Substitutions in a nanobody against a Burkholderiales NYN domain-containing protein

The target is an NYN domain-containing protein from Burkholderiales, or possibly one domain of it: MNPSSPRVMLLIDADNVSSDVIEQAVQRTMAEHGAIHVRRAYCNAETALKQQAMFKRLSVRPMVNLSAGKNSTDIALAVDAMDLAVAERPDIVVLVSSDSDFAPLVIRLREKGCRVCGIGQQGKTGDETVAVYDSFIDLQHHQSDRAAAAKPAAKRAPRAPRRAKATPAPAVARVPVLPEDVLRILDAVPELGAGGKIELNHAAERLRGAKLLGKSASSPKLFKKYPELFALTPEKTPNKVQYVGPLAS

The starting nanobody, numbered sequentially along its chain, is: QVQLQESGGGLVQAGGSLRLSCAASGSISRIFVVGWYRQAPGKQRELVAAIDGGRYAHYANSVKGRFTISRDNAANTVYLQMNSLKPEDTAVYYCNVLNQDPDDDDRFYWGQGTQVTVSS

Folding the sequences together gives this model.
């Protein structure tokens, strides 16, 4: 009787790795560890729907959580991983991610007695994070498929302040679903979310700084894409804009 | 085990509006993700809009600002409001749903489709 076939969990941050890396990760995990008892991908709605055939073929369960900003899938993965570690008692946890700092999760999973193996994409995971894994493999989208635009490691430095400041714990009522562009506009110009009328030139300046409005693009045209959500006044020669849609959270 | 019924399609002049509905019934534990796809004759099916269980929606570039996806969780119904319609929006529109039912190996469900025809 073989008393210790390893129990393996494969957890994939699917918004941050290519479908080719996901397929390689499943194949390598099967080859190295045998059966995979839990296969989950953490992603937004667009990824879940677009990749549904691949997820079905690979028996990977898509886990779609509320998308409240960047890193929401990282948080969802980490919460689910710890819940599963307690419930499923895996021997091996394989984490597939491109640029997320999962060091705290890896350390905690190892404290729970799991061996934690990492799979990254194109060397985007920092060395300090790689060091906490029991093993780590970087995969390529066939190594030279997309060379030049490798993510700069230095971009991690400003991440935490923006995230931390965006999460007061409000009593959230039903929040209507807003288009992604509108959410980004409200993030870039928070005064709009408060419902006040603001100077159109001020909003335009903020949007250009956030790369949401091109240098030659007309700010009235951007807001007119969503006439049910933004009011421009005066109507003939607008110089103020007001968000008049549902409360954003 | 989940059944989807699309409605609201039809013939409309360019510049007009239609509202598509996708009503879900059957063994629904929770509708988590809903998408609207369309397929024009001779073309591949393409994702038009998607909505998660919260406040975040995705739109194809060709429909941004004209289409709005929304959901009524109490009625298990998802809507696609289509404004400023163009002849290139002519297609069969399909509802695609991810249901959180652990007893169903195929967690994605498709509706039968509803025809939208935009005349110039």
């Amino acid at each position: 009787m073989n008393p210790s076939s390893p129990r393996v969990m494969l957890l994939i941050d699917a918004d941050n790795v290519s479908s080719d890396v996901i397929e390689q990760a499943v194949q390598r995990t099967m080859a190295e560890h045998g059966a995979i008892h839990v296969r989950r991908a953490y992603c937004n709605a667009e990824t879940a729907l677009k990749q549904q055939a691949m997820f079905k073929r690979l028996s990977v369960r898509p886990m779609v959580n509320l998308s409240a900003g960047k890193n929401s899938t990282d948080i969802a993965l980490a919460v689910d991983a710890m819940d599963l570690a307690v419930a499923e008692r895996p021997d091996i946890v394989v984490l597939v991610s491109s640029d997320s700092d999962f060091a705290p999760l890896v350390i905690r999973l190892r404290e729970k007695g799991c061996r934690v193996c990492g799979i990254g994409q194109q060397g985007k995971t920092g060395d300090e994070t790689v060091a906490v894994y029991d093993s780590f493999i970087d995969l390529q989208h066939h190594q030279s498929d997309r060379a030049a635009a490798a993510k700069p490691a230095a971009k991690r430095a400003p991440r935490a302040p923006r995230r931390a400041k965006a999460t007061p714990a409000p009593a959230v009522a039903r929040v209507p679903v807003l288009p992604e562009d509108v959410l980004r506009i409200l993030d870039a110009v928070p005064e709009l979310g408060a419902g006040g009328k603001i100077e159109l030139n001020h909003a335009a300046e903020r949007l250009r700084g956030a790369k949401l409005l091109g240098k030659s693009a007309s700010s009235p045209k951007l807001f007119k894409k969503y006439p049910e959500l933004f009011a421009l006044t005066p109507e003939k020669t607008p110089n103020k804009v007001q968000y008049v849609g549902p409360l954003a959270s | 085990q989940v059944q989807l019924q699309e409605s609201g399609g039809g013939l409309v002049q360019a510049g007009g509006s239609l509202r598509l509905s996708c009503a879900a019934s059957g063994s629904i534990s929770r509708i988590f993700v809903v998408g609207w796809y369309r397929q024009a004759p001779g073309k591949q099916r393409e994702l038009v809009a998607a909505i998660d269980g919260g406040r975040y929606a995705h739109y194809a570039n060709s429909v941004k600002g004209r289409f709005t996806i929304s959901r009524d969780n109490a009625a298990n119904t998802v809507y696609l409001q289509m404004n400023s319609l163009k002849p290139e929006d002519t297609a069969v529109y399909y509802c695609n749903v991810l249901n959180q039912d652990p007893d169903d190996d195929d967690r994605f469900y498709w509706g039968q489709g509803t025809q939208v025809t935009v005349s110039s």

All structures and binding outcomes here are computed predictions, with no measurements behind them.

Q: Would the Phe32Leu/Arg55Leu variant outcompete the starting nanobody for the target?

A: No, it is predicted to lose by a wide margin, so the starting design remains the template. Phe32 in CDR1 rests against the target's Val64 and Asn65, while Arg55 in CDR2 has no lasting partner. The variant cannot be placed reliably on the target, and this step cannot separate the smaller side chain at 32 from the lost charge at 55.

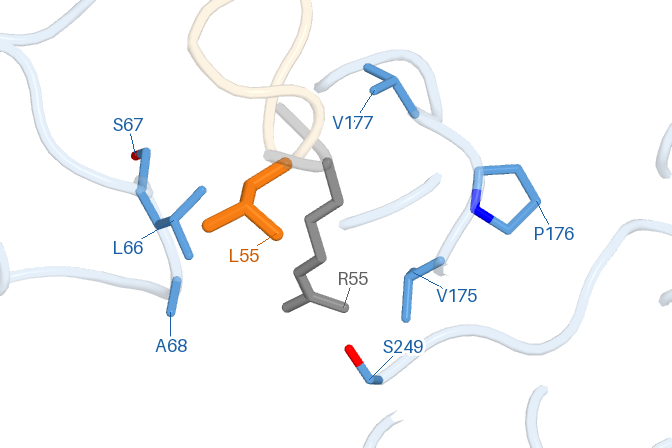
Arg55Leu is overlaid on the template's pose near target Leu66, Ser67 and Ala68, with the old side chain gray, the new one orange and target residues blue. Only one of the repeated predictions is pictured each time, with dashes for its possible hydrogen bonds; a bond that most other predictions lack is treated as absent in the text.

Q: How should Phe32Leu/Phe108Tyr rank against the template in binding?

A: Above it, by prediction, and it becomes the template. In CDR3, Phe108 lies against the target's Ala48, Leu49, Gln52 and Pro62. Tyrosine keeps the first three contacts and adds a hydrogen bond to the Ala48 backbone, plausibly a good use of a ring with a polar tip. Leu32 only grazes target Val64, and the pose shifts, bringing binder Asp52 against target Leu66. Neither substitution can take sole credit, but tolerance of Leu32 here casts suspicion on Arg55Leu in the previous step.

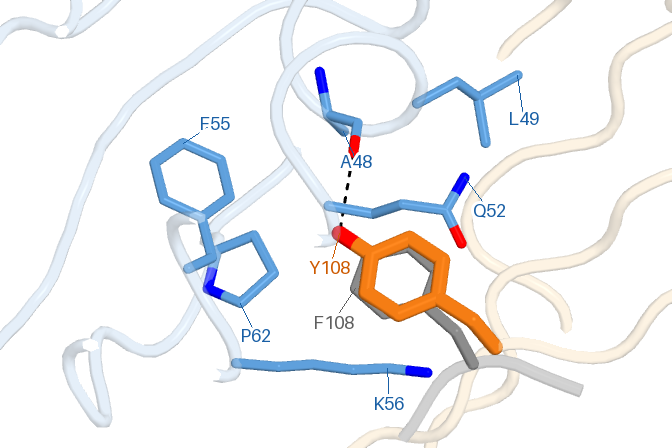
Phe108Tyr is shown with target Ala48, Leu49, Gln52 and Pro62.

Q: Is any binding penalty expected from His58Tyr/Asn96Leu?

A: Yes, a large one, and the template stays. His58 in CDR2 sits against the target's Asn44 and Glu46, and Asn96 in CDR3 hydrogen-bonds to target Gln52. No dependable pose emerges for the variant. A leucine side chain cannot make that bond, and tyrosine may be too bulky at 58, so either could be responsible.

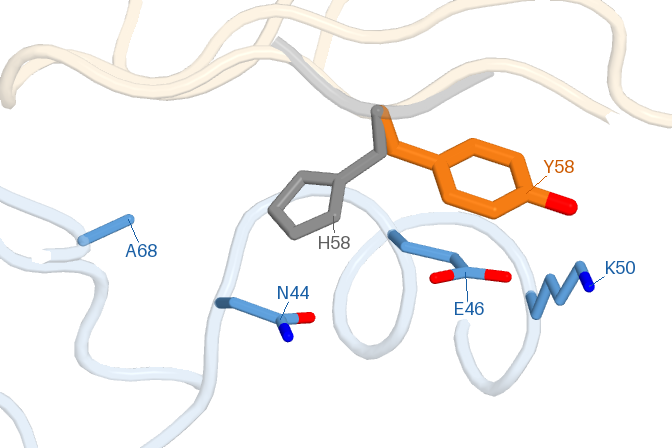
His58Tyr is overlaid on the template's pose near target Asn44 and Glu46.

Q: Would Asp52Ser/Asn96Leu outcompete the template?

A: No, it is predicted to fall far behind and is dropped. Serine shortens and neutralizes the CDR2 side chain that touches target Leu66, while leucine again removes the group that bonds to target Gln52. The variant has no trustworthy pose. Two setbacks now share Asn96Leu, which suggests that the amide matters without proving it.

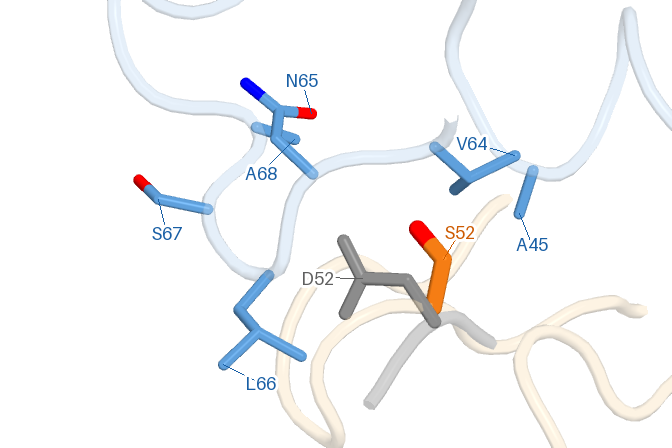
Asp52Ser is overlaid on the template's pose near target Asn65, Leu66 and Ser67.

Q: Where should Arg55Asp/Tyr108Arg rank in binding?

A: Far below the template in the prediction, with no convincing pose, so it is set aside. Arginine replaces the ring that covers the target's Ala48, Leu49 and Gln52 and bonds to the Ala48 backbone. A flexible, charged chain probably suits that partly hydrophobic patch poorly. The charge reversal at binder position 55 may also contribute, although Arg55 has no steady contact to lose.

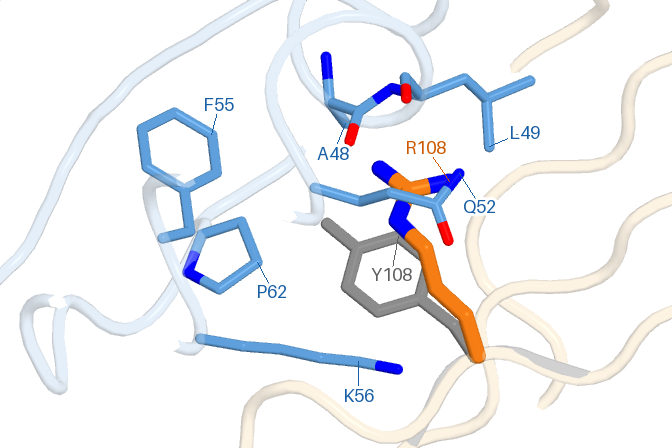
Tyr108Arg is overlaid on the template's pose near target Ala48, Leu49, Gln52 and Lys56.

Q: Does Leu32Lys/Gln100Glu carry a predicted binding penalty?

A: Yes, a heavy one, and the template is unchanged. Leu32 brushes the target's Val64, and Gln100 in CDR3 brushes its Arg61. Glutamate might seem a good partner for arginine, while lysine puts a charge beside a hydrophobic residue. The variant finds no reliable pose, however, and such light contacts do little to explain so large a loss.

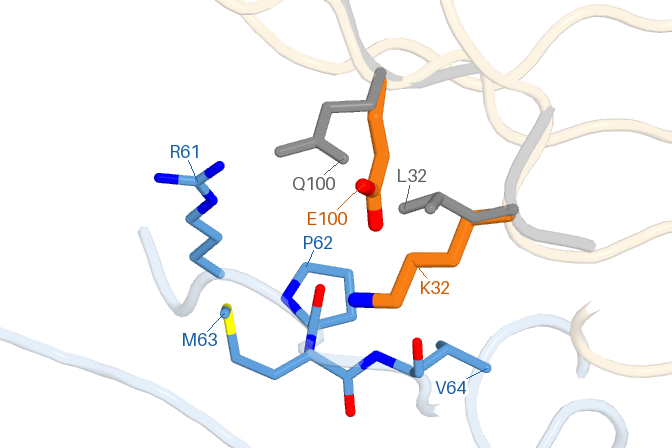
Leu32Lys/Gln100Glu is overlaid on the template's pose near target Arg61 and Val64.

Q: Would Val34Pro/His58Lys beat the template to the target?

A: No, it is predicted to lose badly and is not kept. Val34 in CDR1 hardly reaches target Leu49, but proline removes a backbone NH and could distort the nanobody's own strand. Lysine offers a positive charge to target Glu46, yet gives up the ring lying against it and Asn44. With no credible pose for the variant, both explanations remain guesses.

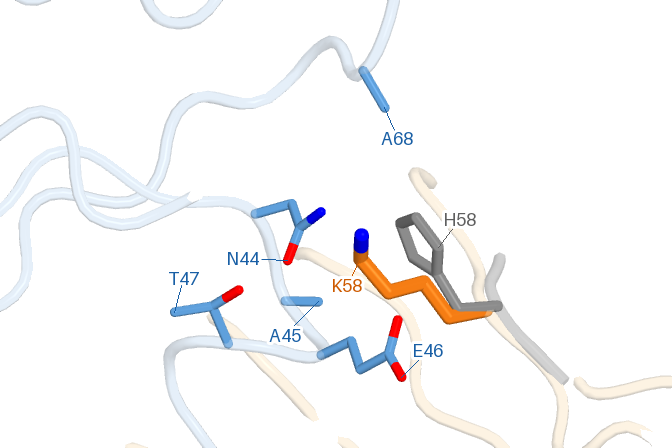
His58Lys is overlaid on the template's pose near target Asn44 and Glu46.

Q: How should Val33Ala/Asp106Ser be ranked against the template?

A: Higher in predicted binding, and both substitutions carry forward. In CDR1, Val33 touches the target's Ala45, Leu49 and Val64, and alanine keeps the first two. In CDR3, Asp106 gives up a salt bridge with target Arg61, leaving serine in faint contact with Arg61 and Pro62. Elsewhere, binder Asp52 gains a hydrogen bond to target Ser67, and the backbone of binder Asp104 gains one to Arg61. Smaller side chains may let neighboring residues settle better, though their separate effects are unknown.

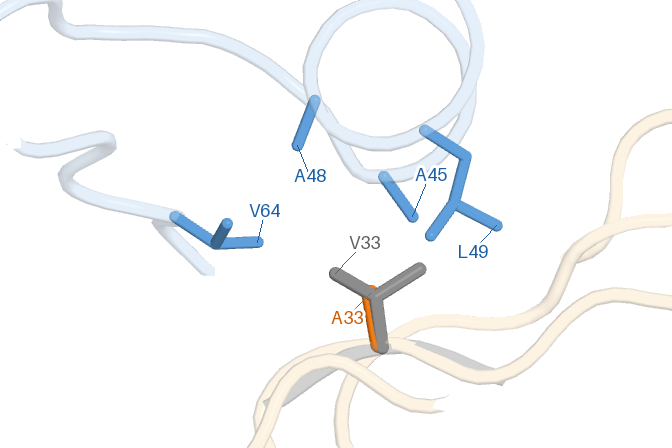
Val33Ala is shown with target Ala45, Leu49 and Val64.

Q: Is there any modelled cost to binding from Ile51Leu/His58Glu?

A: Yes, a clear one, so the template stands. In this template, His58 hydrogen-bonds to target Glu46. Glutamate instead sets one negative charge beside another, a likely source of repulsion. The pose moves, and binder Asp52 loses both of its hydrogen bonds to target Ser67. In CDR2, Leu51 skims target Ala45 just as isoleucine does, making position 58 the likelier cause.

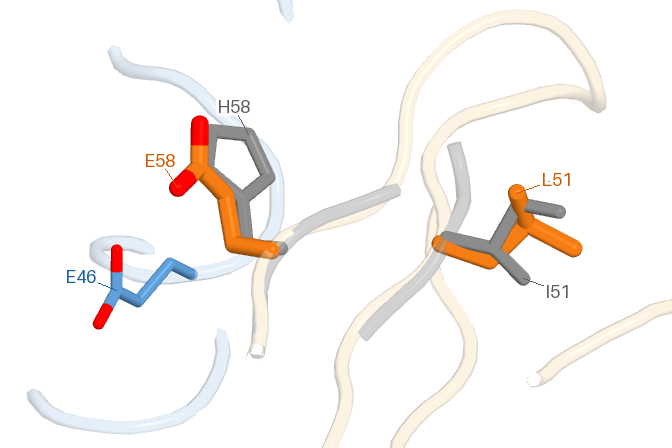
Ile51Leu/His58Glu is shown near target Glu46, with the old binder laid onto the new pose.

Q: Would Asp52Met/Asn96Thr outcompete the template?

A: No, it is predicted to be far weaker and is discarded. Asp52 touches the target's Leu66 and bonds to both the backbone and side chain of Ser67, a role methionine is ill equipped to fill. Threonine stays polar at 96 but may not reach target Gln52 as asparagine does. The variant has no reliable placement to confirm either idea.

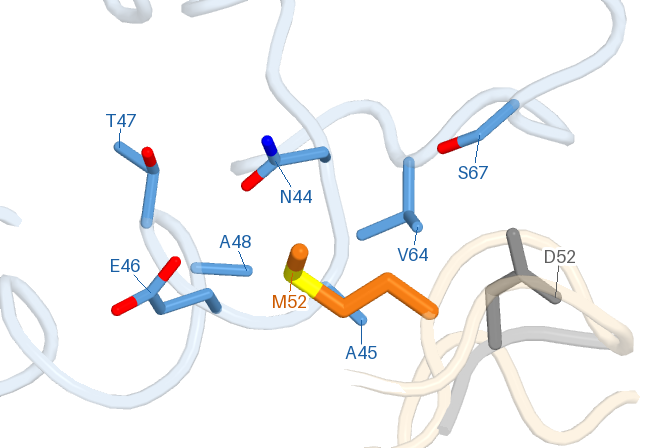
Asp52Met is overlaid on the template's pose near target Ala45, Val64 and Ser67.

Q: Where does Gly53Asp/Asp105Thr belong in the binding order?

A: About level with the template, by prediction, and the template is retained. In CDR2, aspartate at 53 only grazes target Leu66, as glycine does. In CDR3, threonine at 105 loses a marginal contact with target Arg61. The pose shifts, but both positions appear peripheral enough to tolerate these substitutions.

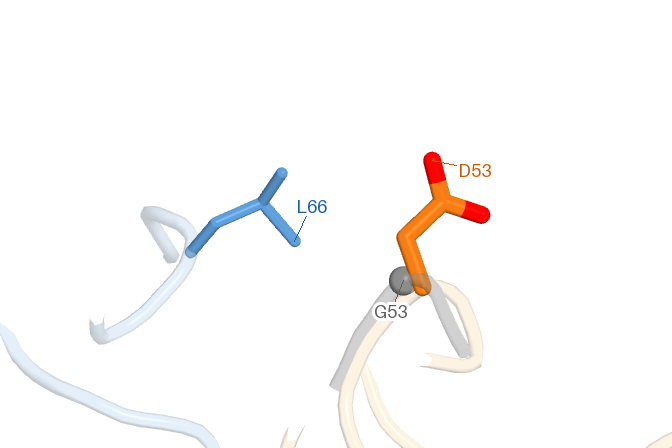
Gly53Asp is shown near target Leu66, with the old binder laid onto the new pose.

Q: Should a binding penalty be expected from His58Thr/Ser106Phe?

A: Yes, a clear one, and the variant is not adopted. Phe106 gains packing on the target's Arg61, Pro62 and Met63, but Thr58 leaves target Glu46 for Val172 and Arg174 as the pose changes. Binder Arg19 pairs with target Glu180 while also nearing the like-charged Arg184, and binder Tyr37 packs on target Leu49. These additions apparently fail to repay the lost bonds from His58 to target Glu46 and from Asp52 to target Ser67, or the contact between Tyr108 and target Pro62.

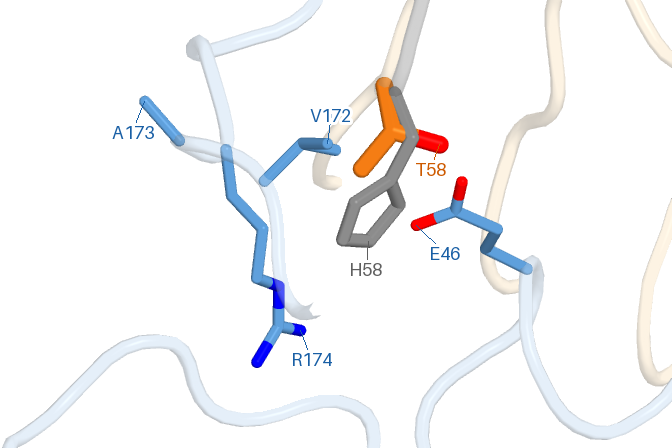
His58Thr is shown with target Glu46, Val172 and Arg174, the old binder laid onto the new pose.

Q: Would Val34Ala/Arg107Asp outcompete the template?

A: Yes, it plausibly would, according to the prediction, and it becomes the template. Arg107 in CDR3 has no steady partner in the outgoing template, whereas aspartate forms a salt bridge with target Lys56 in a shifted pose. Ala34 skims target Leu49 just as valine does. The new charge pair is the likelier reason for the gain, although it is not tested alone.

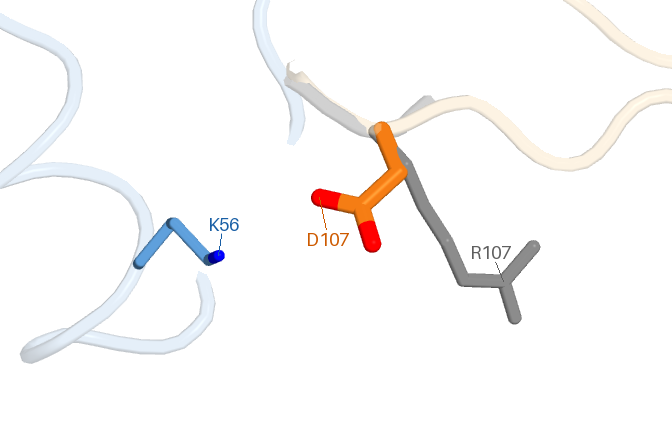
Arg107Asp is shown with target Lys56, the old binder laid onto the new pose.

Q: How should Leu98Phe/Tyr108Thr rank against the template?

A: Far below it in predicted binding, so the template holds. Tyr108 by now spans the target's Ala48, Leu49, Gln52, Lys56 and Pro62, while threonine touches and hydrogen-bonds to Gln52 alone. In CDR3, Phe98 adds target Val64 to leucine's contact with Pro62, evidently too little to compensate. As the pose shifts, binder Asp52 loses its bond to the target's Ser67 backbone, and binder Asp104 loses its salt bridge with Arg61.

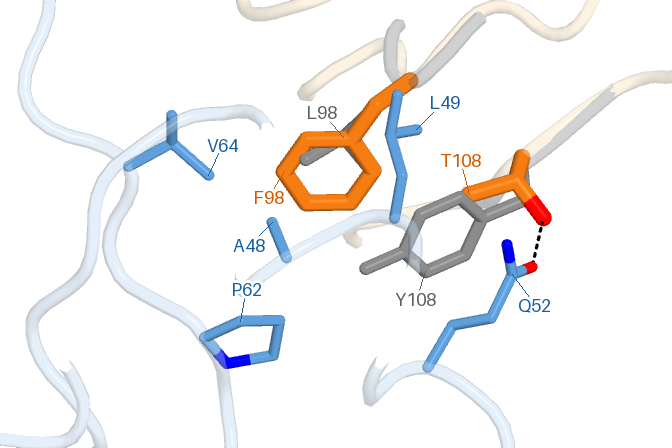
Leu98Phe/Tyr108Thr is shown with target Leu49, Gln52, Pro62 and Val64, the old binder laid onto the new pose.

Q: Is any binding penalty predicted for Asp52Ser/Tyr108Thr?

A: Yes, a large one, and the template remains. Thr108 again trades the ring's broad packing and backbone bond for a hydrogen bond to target Gln52. Ser52 bonds to the target's Asn65 backbone in place of aspartate's hold on Leu66 and Ser67. The shifted pose brings binder Leu47 against target Leu49 and binder Asp104 against target Arg61, but these contacts seem a poor exchange for two anchors.

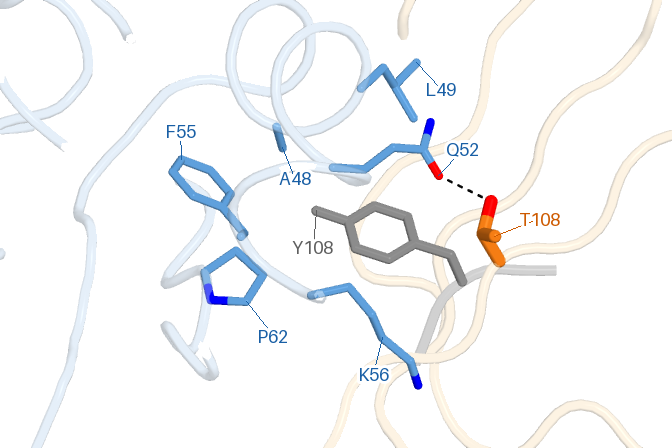
Tyr108Thr is shown with target Ala48, Leu49, Gln52, Lys56 and Pro62.

The best design overall carries Phe32Leu/Val33Ala/Val34Ala/Asp106Ser/Arg107Asp/Phe108Tyr and is predicted to bind far better than the start, with a confidently modelled interface. Its sequence is: QVQLQESGGGLVQAGGSLRLSCAASGSISRILAAGWYRQAPGKQRELVAAIDGGRYAHYANSVKGRFTISRDNAANTVYLQMNSLKPEDTAVYYCNVLNQDPDDDSDYYWGQGTQVTVSS

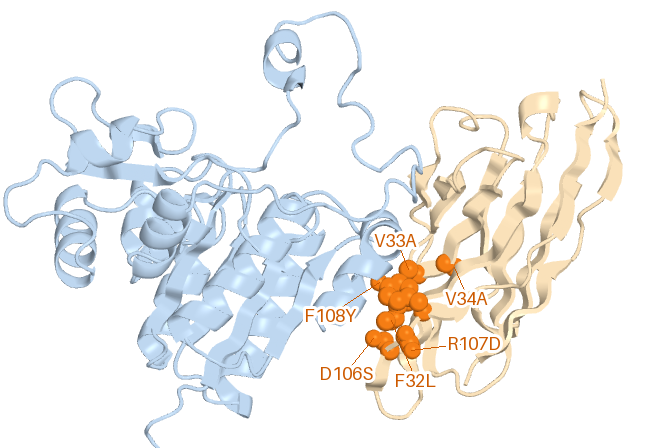
The final complex has the target in pale blue and the binder in pale orange, with side chains that differ from the start as orange spheres.

The predictions favor a binder that covers the target's helical surface from Ala45 to Lys56 and the neighboring strand and loop from Arg61 to Ser67. Position 108 does best with tyrosine, which packs broadly and bonds to the target's Ala48 backbone. Nonpolar Leu32, Ala33 and Leu98 suit the patch formed by target Ala45, Leu49, Pro62 and Val64. The framework helps too, with Tyr37 bonding to the target's Leu49 backbone, Leu47 lying on its Glu46 and Lys50, and Trp110 on its Gln52.

The favored polar pairings are binder Asp52 with target Ser67, Asn96 with target Gln52, and His58 against target Glu46. Acidic side chains at binder positions 104 and 107 complement the target's Arg61 and Lys56.

The predictions argue against removing the ring at 108, placing an acid beside target Glu46, or replacing binder Asp52, His58 or Asn96. Variants that replace Arg55, or carry Lys32 or Pro34, also fare poorly. Because every step pairs two substitutions, each single-position preference remains an inference.